User: The target is a putative Se/S carrier protein-like domain-containing protein from Eubacteriales, possibly just one domain of it. The binder is an antibody Fv.

Target sequence: MDKYYILTFQNTLGAINGESTLKERKMKIEIMPTPTSITKSCGISIKVKNEDIDEIKKLASENKINIKNVYFKDDYGYKICEF

Starting Fv: VH: QVQLQESGPGLVKPSETLSLTCTVSGFSLSDHEGHWVRQAPGKGLEWLGVINSEGDPDYNTPFTSRLTISVDTSKNQFSLKLSSVTAADTAVYYCARLMDYDGEHWGQGTLVTVSS VL: EIVLTQSPDFQSVTPKEKVTITCRASQSVGKNLHWYQQKPDQSPKLLIKHVSTLQSGIPSRFSGSGSGTDFTLTINSLEAEDAATYYCQQTNGQTVTFGQGTKLEIK

Predicted complex (target, then binder):
Amino acid sequence: MDKYYILTFQNTLGAINGESTLKERKMKIEIMPTPTSITKSCGISIKVKNEDIDEIKKLASENKINIKNVYFKDDYGYKICEF
Amino acid sequence: QVQLQESGPGLVKPSETLSLTCTVSGFSLSDHEGHWVRQAPGKGLEWLGVINSEGDPDYNTPFTSRLTISVDTSKNQFSLKLSSVTAADTAVYYCARLMDYDGEHWGQGTLVTVSS
Amino acid sequence: EIVLTQSPDFQSVTPKEKVTITCRASQSVGKNLHWYQQKPDQSPKLLIKHVSTLQSGIPSRFSGSGSGTDFTLTINSLEAEDAATYYCQQTNGQTVTFGQGTKLEIK
């Protein structure tokens, strides 16, 4: 179980708002440093589980979370996802 | 001991550019973001914008055409330039670290007066 | 843009009384609503984060409640040192906005 998504943000305000929103939805999340291979984002990212990504997409479409990009982590690194 | 200190001219002529620098100590702007907030005399707080460690700003909507916020992480400084000022831009300007996982801190503020 | 409207703009109150200040958002901010205190010639001071989380060093007579669009700051037994201007602040979305402020004075 080493597959997961990370959410990146424009700035820390977005990250803190995102954390609050996802915790309110009882999601299991982890705040982590943005991987060095990912640029042009704030240094704080949120790790989320695969099972939560569809609900997070819905929250983003409702403007309840302001995500800059979503990346999928696998054995080969971080890959940007359509969102 | 986190400290933010505003510096710059206290008097600016109308139509010119207001320019301020925030010098930061006790944390690194390579890991944190800088905010600017102002307060006109006798008025409320007005958020101007934020700059992330990559140099990407977000501005309050009314200021998008006049405001530039920048950061120099090697000097641990971030700055504000507001062009085409009028008397309505007279205010105390604060730099701050807001909504941060390591806590919130404000500078002492600096009064900038726009007058002929 | 999310507009925060505070009520009242000004209140003169007797010490030891309960004070209530309201903040209404033009659209939902969830729990991303915070309260600041500002005394004359001082920087603003964060009192309450995320509606109800009291910050370190803030007396327990301060409390916050609400969600969505309607929020309240309460001072249960006003002390003379509580004379100040109070601001609500929202951080939902990509911008920060403040309410217009509520000035409390002691009778």

Where is the site?

Expert: It spans a helical stretch of the target from T12 to E24, loop residues Q10 and N11, the loop from T39 to G43, and N66 and K68. All structures and binding changes here are computed, and none has been checked by measurement.

Binder residues carry HC for the heavy chain or LC for the light chain, and unprefixed residues are the target's. Numbering is sequential along each chain, not an antibody scheme. Each round edits the current lead, initially the starting Fv.

User: What does HC E33D/E54D do to binding?

Expert: Nothing notable; predicted binding holds steady. Both acids become one carbon shorter. HC D33 still rests against N11 and T12 and hydrogen bonds to T12's side chain and backbone. HC 54 goes from grazing K40 and S41 to bonding with their backbone. The starting Fv remains the current lead.

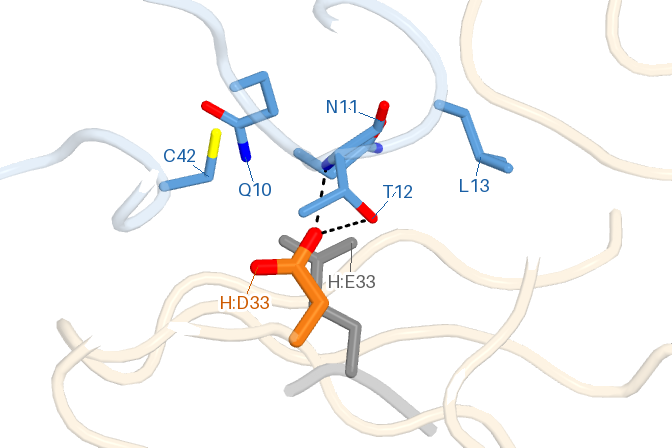
HC E33D near N11 and T12, with the old side chain gray, the new one orange and target residues blue. These views use one predicted model apiece and draw its polar contacts as dashes; the text goes by what most predictions agree on, which may be fewer bonds.

User: Does LC G30R weaken or strengthen binding?

Expert: It greatly strengthens predicted binding. The glycine in CDR-L1 has no lasting contact, whereas arginine lies against S20, hydrogen bonds to T21 and forms a salt bridge with E24. Its reach and positive charge probably suit this acidic end of the helix. Elsewhere, HC E54 gains bonds to T39 and K68, while HC Y101 lets go of T12, I16 and E19. This becomes the current lead.

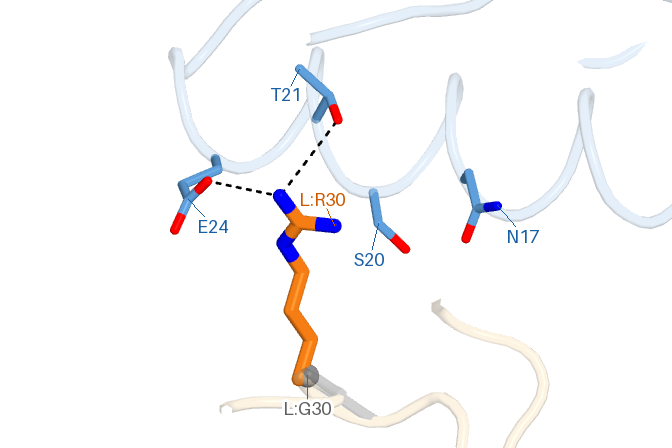
LC G30R beside S20, T21 and E24, with the old binder overlaid on the new pose.

User: Following HC Y101F, how does the binder compare with the current lead?

Expert: It is predicted to bind comparably. Either ring at this CDR-H3 position sits against I44. The tyrosine's hydrogen bond to E19 is already gone, so its hydroxyl seems dispensable. The edit is not kept.

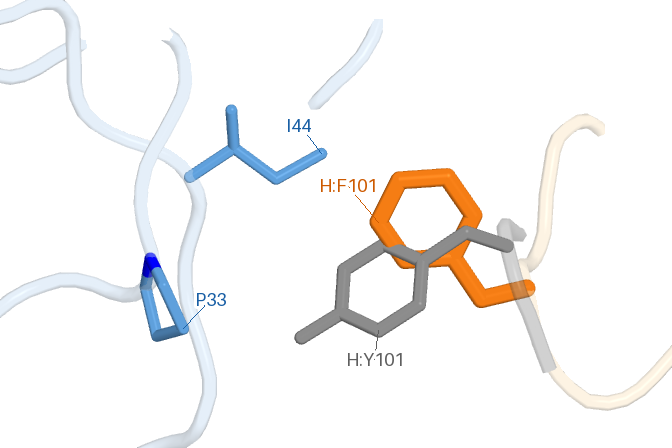
HC Y101F with P33 and I44.

User: Is HC D56N/LC Q94Y expected to enhance or reduce affinity?

Expert: It is expected to reduce it. In CDR-L3, LC Q94 only skims L13 and N66, while tyrosine covers Q10, N11, G14 and N66 and bonds to N66's backbone. HC Y101 also regains its earlier contacts. However, HC 56 leaves Q10, LC R30 loses its salt bridge, and LC N92 and LC V96 release N17 and L13, respectively. Neither edit can be blamed alone, and both are dropped.

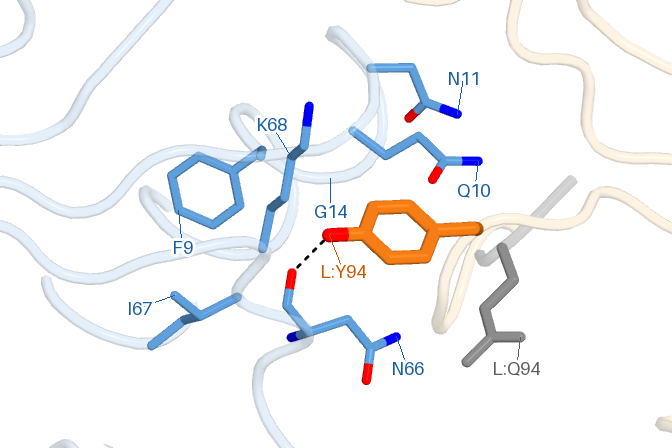
LC Q94Y among Q10, N11, G14 and N66.

User: Is binding gained or reduced with LC G93D/V96W?

Expert: Sharply reduced, in the prediction. In the current lead, the backbone of LC G93 bonds to N17 and LC V96 touches L13. The variant cannot be placed reliably, so its contacts are unknown. Tryptophan may crowd L13, or aspartate may disturb CDR-L3. Neither is kept.

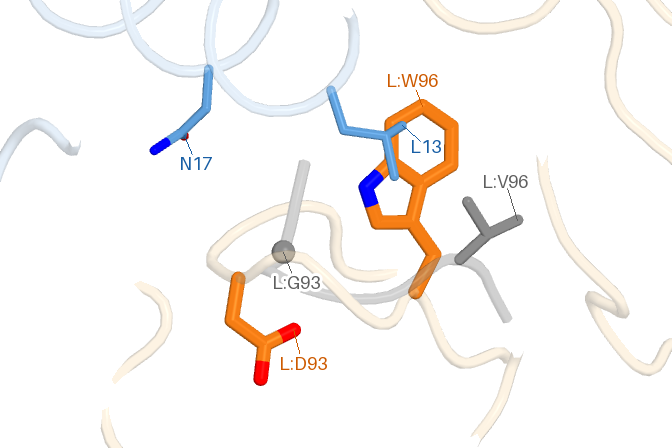
LC G93D/V96W with L13 and N17.

User: What does HC D56E/Y101R do to binding?

Expert: It strengthens predicted binding. In CDR-H2, HC E56 keeps the Q10 contact and adds a salt bridge to K68, plausibly because the extra carbon brings its charge within reach. HC R101 gives up the ring's contact with I44 and only brushes C42. The bridge is a tempting explanation, but this round does not separate the edits. Both enter the current lead.

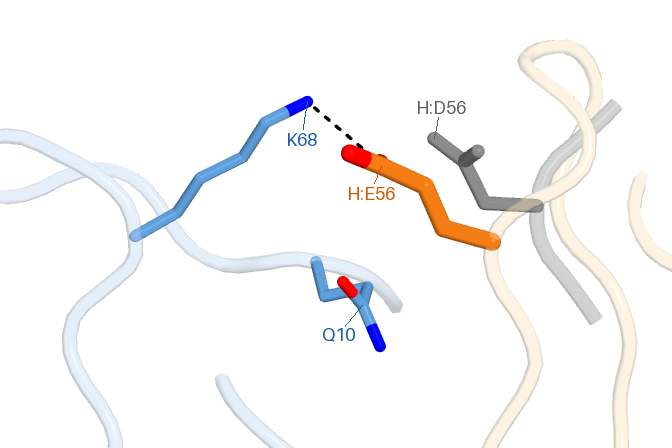
HC D56E with Q10 and K68.

User: Does HC V50N weaken or strengthen binding?

Expert: It weakens modelled binding severely. Both side chains make only glancing contact with N11, and LC T91 even gains contact with L13, so the contacts don't explain the loss. Valine may support CDR-H2 in a way a polar amide cannot. It stays.

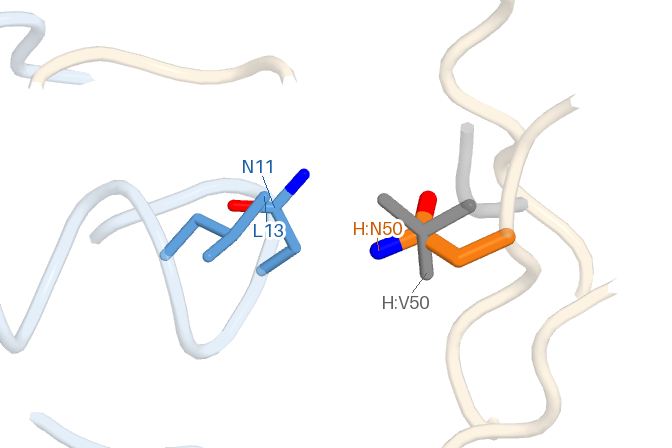
HC V50N near N11 and L13.

User: How does HC S53Y compare with the current lead?

Expert: It is predicted to bind worse. The serine in CDR-H2 hardly reaches S41, while tyrosine leans on it and hydrogen bonds to T39. The added contacts don't account for the decline, though fitting a ring beside this loop may carry a cost. Serine is retained.

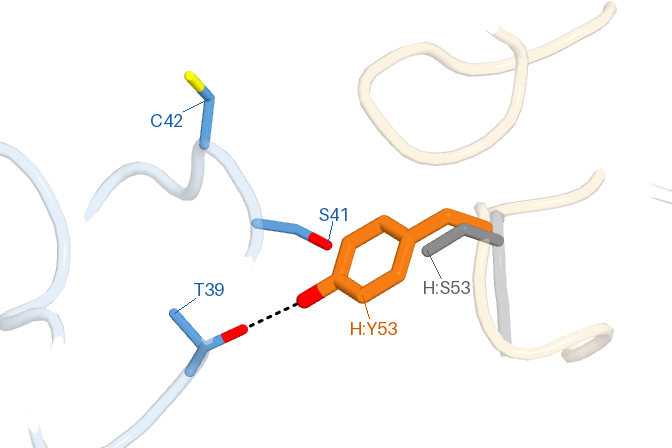
HC S53Y beside T39, S41 and C42.

User: Is HC N52S/R101K expected to enhance or reduce affinity?

Expert: It is expected to do neither. The shorter HC S52 loses the hydrogen bond to Q10's backbone, HC K101 loses arginine's faint touch on C42, and HC D58 stops bonding to Q10 and N11. These contacts appear expendable in this combination. The current lead is unchanged.

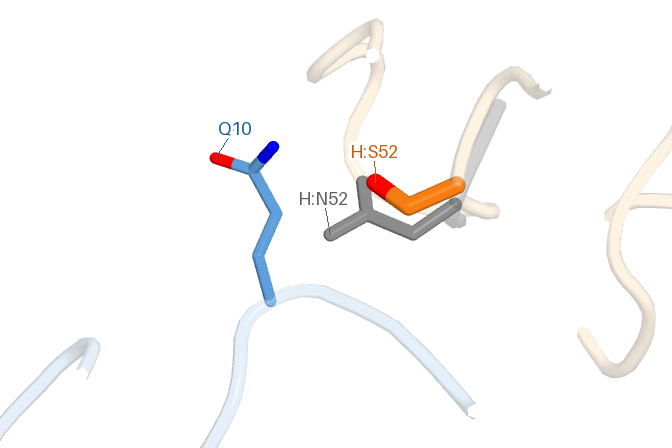
HC N52S next to Q10.

User: Is binding gained or reduced with LC N92M?

Expert: Computed binding is greatly reduced. This CDR-L3 asparagine hydrogen bonds to S20, whereas methionine merely grazes N17. A nonpolar side chain probably makes a poor partner for that polar patch of the helix. The edit is discarded.

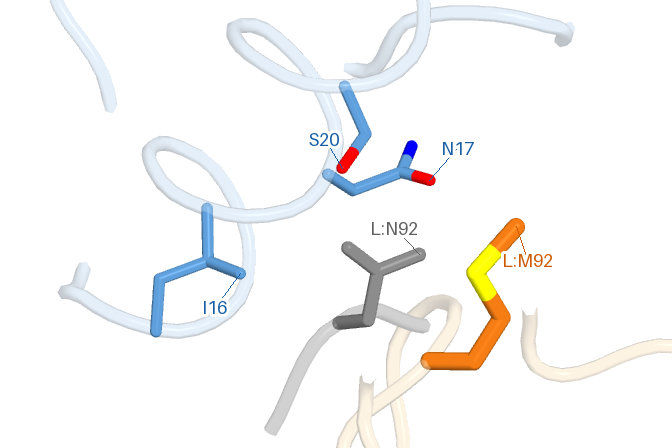
LC N92M with I16, N17 and S20.

User: What does LC G93K do to binding?

Expert: It strengthens predicted binding. Glycine here lightly touches L13 and N17, and lysine only skims N17, so the benefit may be indirect. LC R30 gains a hydrogen bond to N17, LC T91 meets L13 and HC E54 settles against S41, although HC D58 loses its bonds to Q10 and N11. The edit joins the current lead.

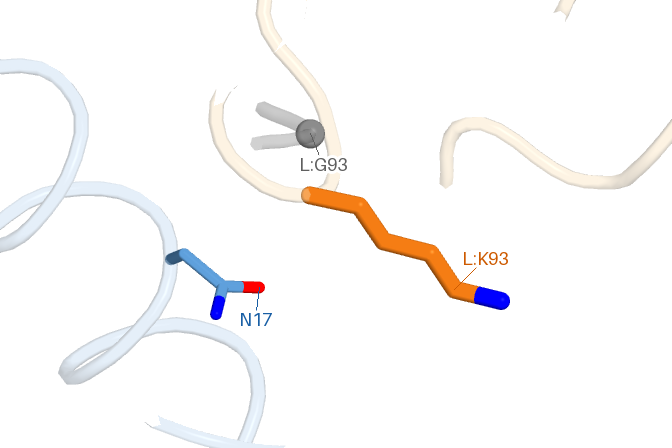
LC G93K near N17.

User: Does HC S53T weaken or strengthen binding?

Expert: It weakens it in the prediction. Serine just brushes K40 and S41, and threonine makes a hydrogen bond to S41. But HC E54 no longer nestles against S41, nor LC T91 against L13. The extra methyl may unsettle the fit by more than the bond repays, so serine stays.

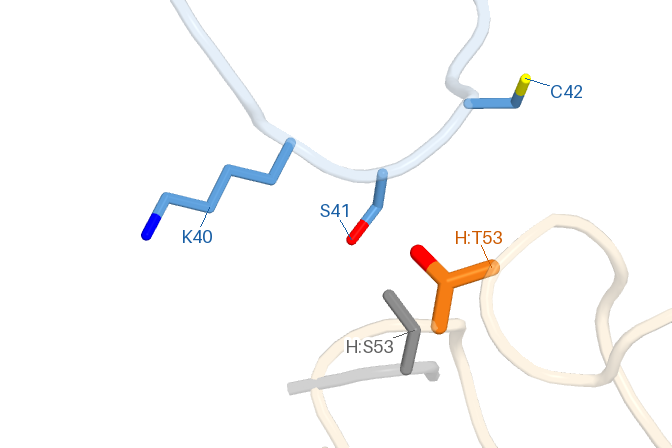
HC S53T beside K40, S41 and C42.

User: Following HC E54D alone, how does the binder compare?

Expert: It is predicted to bind far worse. In the current lead, HC E54 lies along K40 and S41, hydrogen bonds to S41 and forms a salt bridge with K68. The variant has no dependable modelled placement. Aspartate keeps the charge but may be too short for this arrangement, which the starting Fv lacks. It is not carried forward.

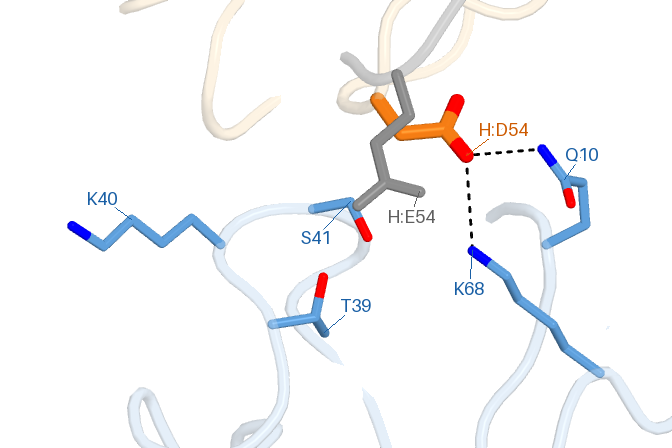
HC E54D with K40, S41 and K68.

User: On the current lead, is HC E33D/E54D expected to enhance or reduce affinity?

Expert: It is expected to reduce it greatly. HC E33, in CDR-H1, touches N11 and bonds to T12, while HC E54 holds S41 and K68; the variant's contacts are too uncertain to describe. HC E54D alone causes a large loss, so HC E33D need not be at fault. The pair is rejected here despite being neutral in the first round, which shows that tolerance depends on the rest of the design.

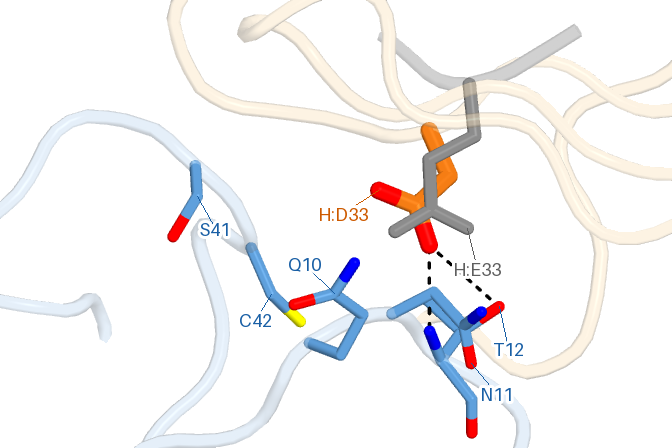
HC E33D with Q10, N11, T12 and S41.

User: Is binding gained or reduced with HC S53L?

Expert: Predicted binding falls steeply. Leucine trades serine's light touch on K40 and S41 for contact with C42, and the binder shifts. HC D58 regains its bonds and HC R101 pairs with E19, but HC W47 leaves L13, and HC E56 and HC P57 leave Q10. With tyrosine and threonine also worse, this position seems to have little spare room. Serine remains.

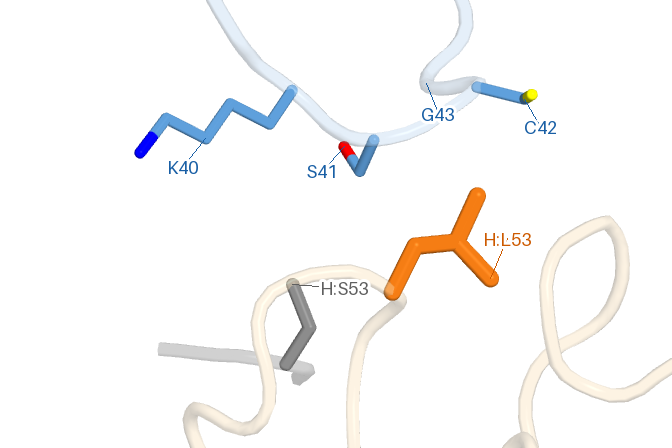
HC S53L beside the loop from K40 to G43.

User: What does HC E33L/M99H do to binding?

Expert: It weakens computed binding drastically. Leucine cannot reproduce HC E33's hydrogen bonds to T12, and histidine puts a polar ring where HC M99, in CDR-H3, meets the hydrophobic L13 and I16. Either could matter, but the edits come together and yield no trustworthy structure of the complex. Both are dropped.

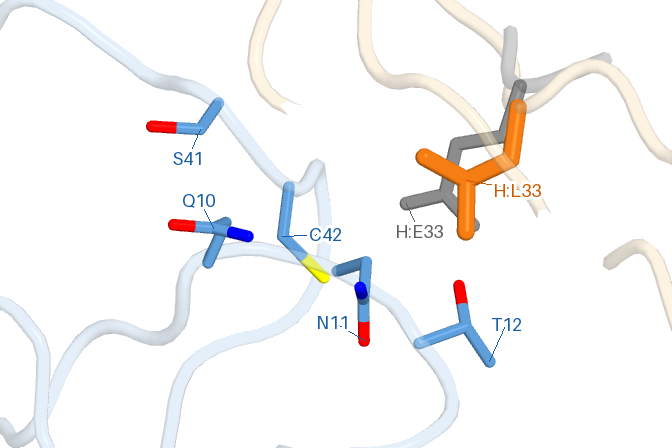
HC E33L near N11 and T12, with the variant overlaid on the earlier design's pose.

User: Does HC E56N weaken or strengthen binding?

Expert: It weakens predicted binding. Asparagine still touches Q10, but the salt bridge to K68 disappears, as does the bond from HC P57's backbone to Q10. This single edit supports the inference that a long acid suits the position. Glutamate stays.

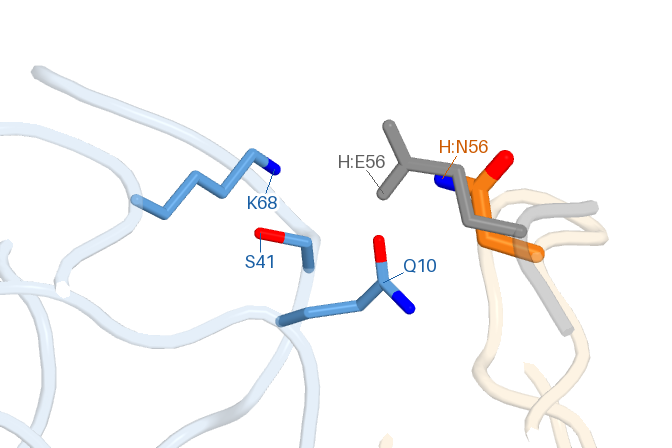
HC E56N with Q10, S41 and K68.

User: Which design comes out best overall?

Expert: The one carrying HC D56E/Y101R and LC G30R/G93K. It is predicted to bind far better than the starting Fv, and its interface is modelled with confidence.

Its sequence: VH: QVQLQESGPGLVKPSETLSLTCTVSGFSLSDHEGHWVRQAPGKGLEWLGVINSEGEPDYNTPFTSRLTISVDTSKNQFSLKLSSVTAADTAVYYCARLMDRDGEHWGQGTLVTVSS VL: EIVLTQSPDFQSVTPKEKVTITCRASQSVRKNLHWYQQKPDQSPKLLIKHVSTLQSGIPSRFSGSGSGTDFTLTINSLEAEDAATYYCQQTNKQTVTFGQGTKLEIK

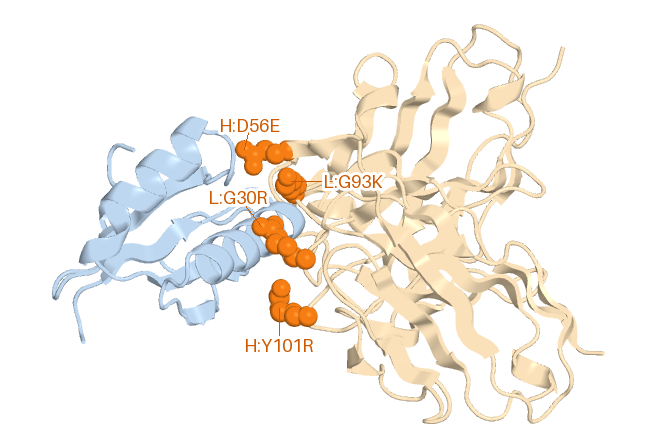
The whole final complex, with the target pale blue, the binder pale orange and side chains that differ from the start as orange spheres.

User: What does this target want from a binder?

Expert: The predictions favor long, charged side chains on either side of a hydrophobic center. On one side, LC R30 reaches E24 and bonds to N17 and T21. On the other, HC E54 and HC E56 both pair with K68. Between them, L13 is surrounded by HC W47, HC M99, LC T91, LC Q94 and LC V96, while the acid at HC 33 bonds to T12.

They also favor a small serine at HC 53, valine at HC 50, a polar asparagine at LC 92 and lysine at LC 93, even where direct contact is slight. HC 101 appears more forgiving.

The predictions argue against enlarging HC 53, shortening HC 54 once it reaches K68, removing the charge at HC 56, or placing asparagine at HC 50 or methionine at LC 92. Large aromatics at LC 94 and LC 96, leucine at HC 33, histidine at HC 99 and aspartate at LC 93 are suspect too, though only from paired edits.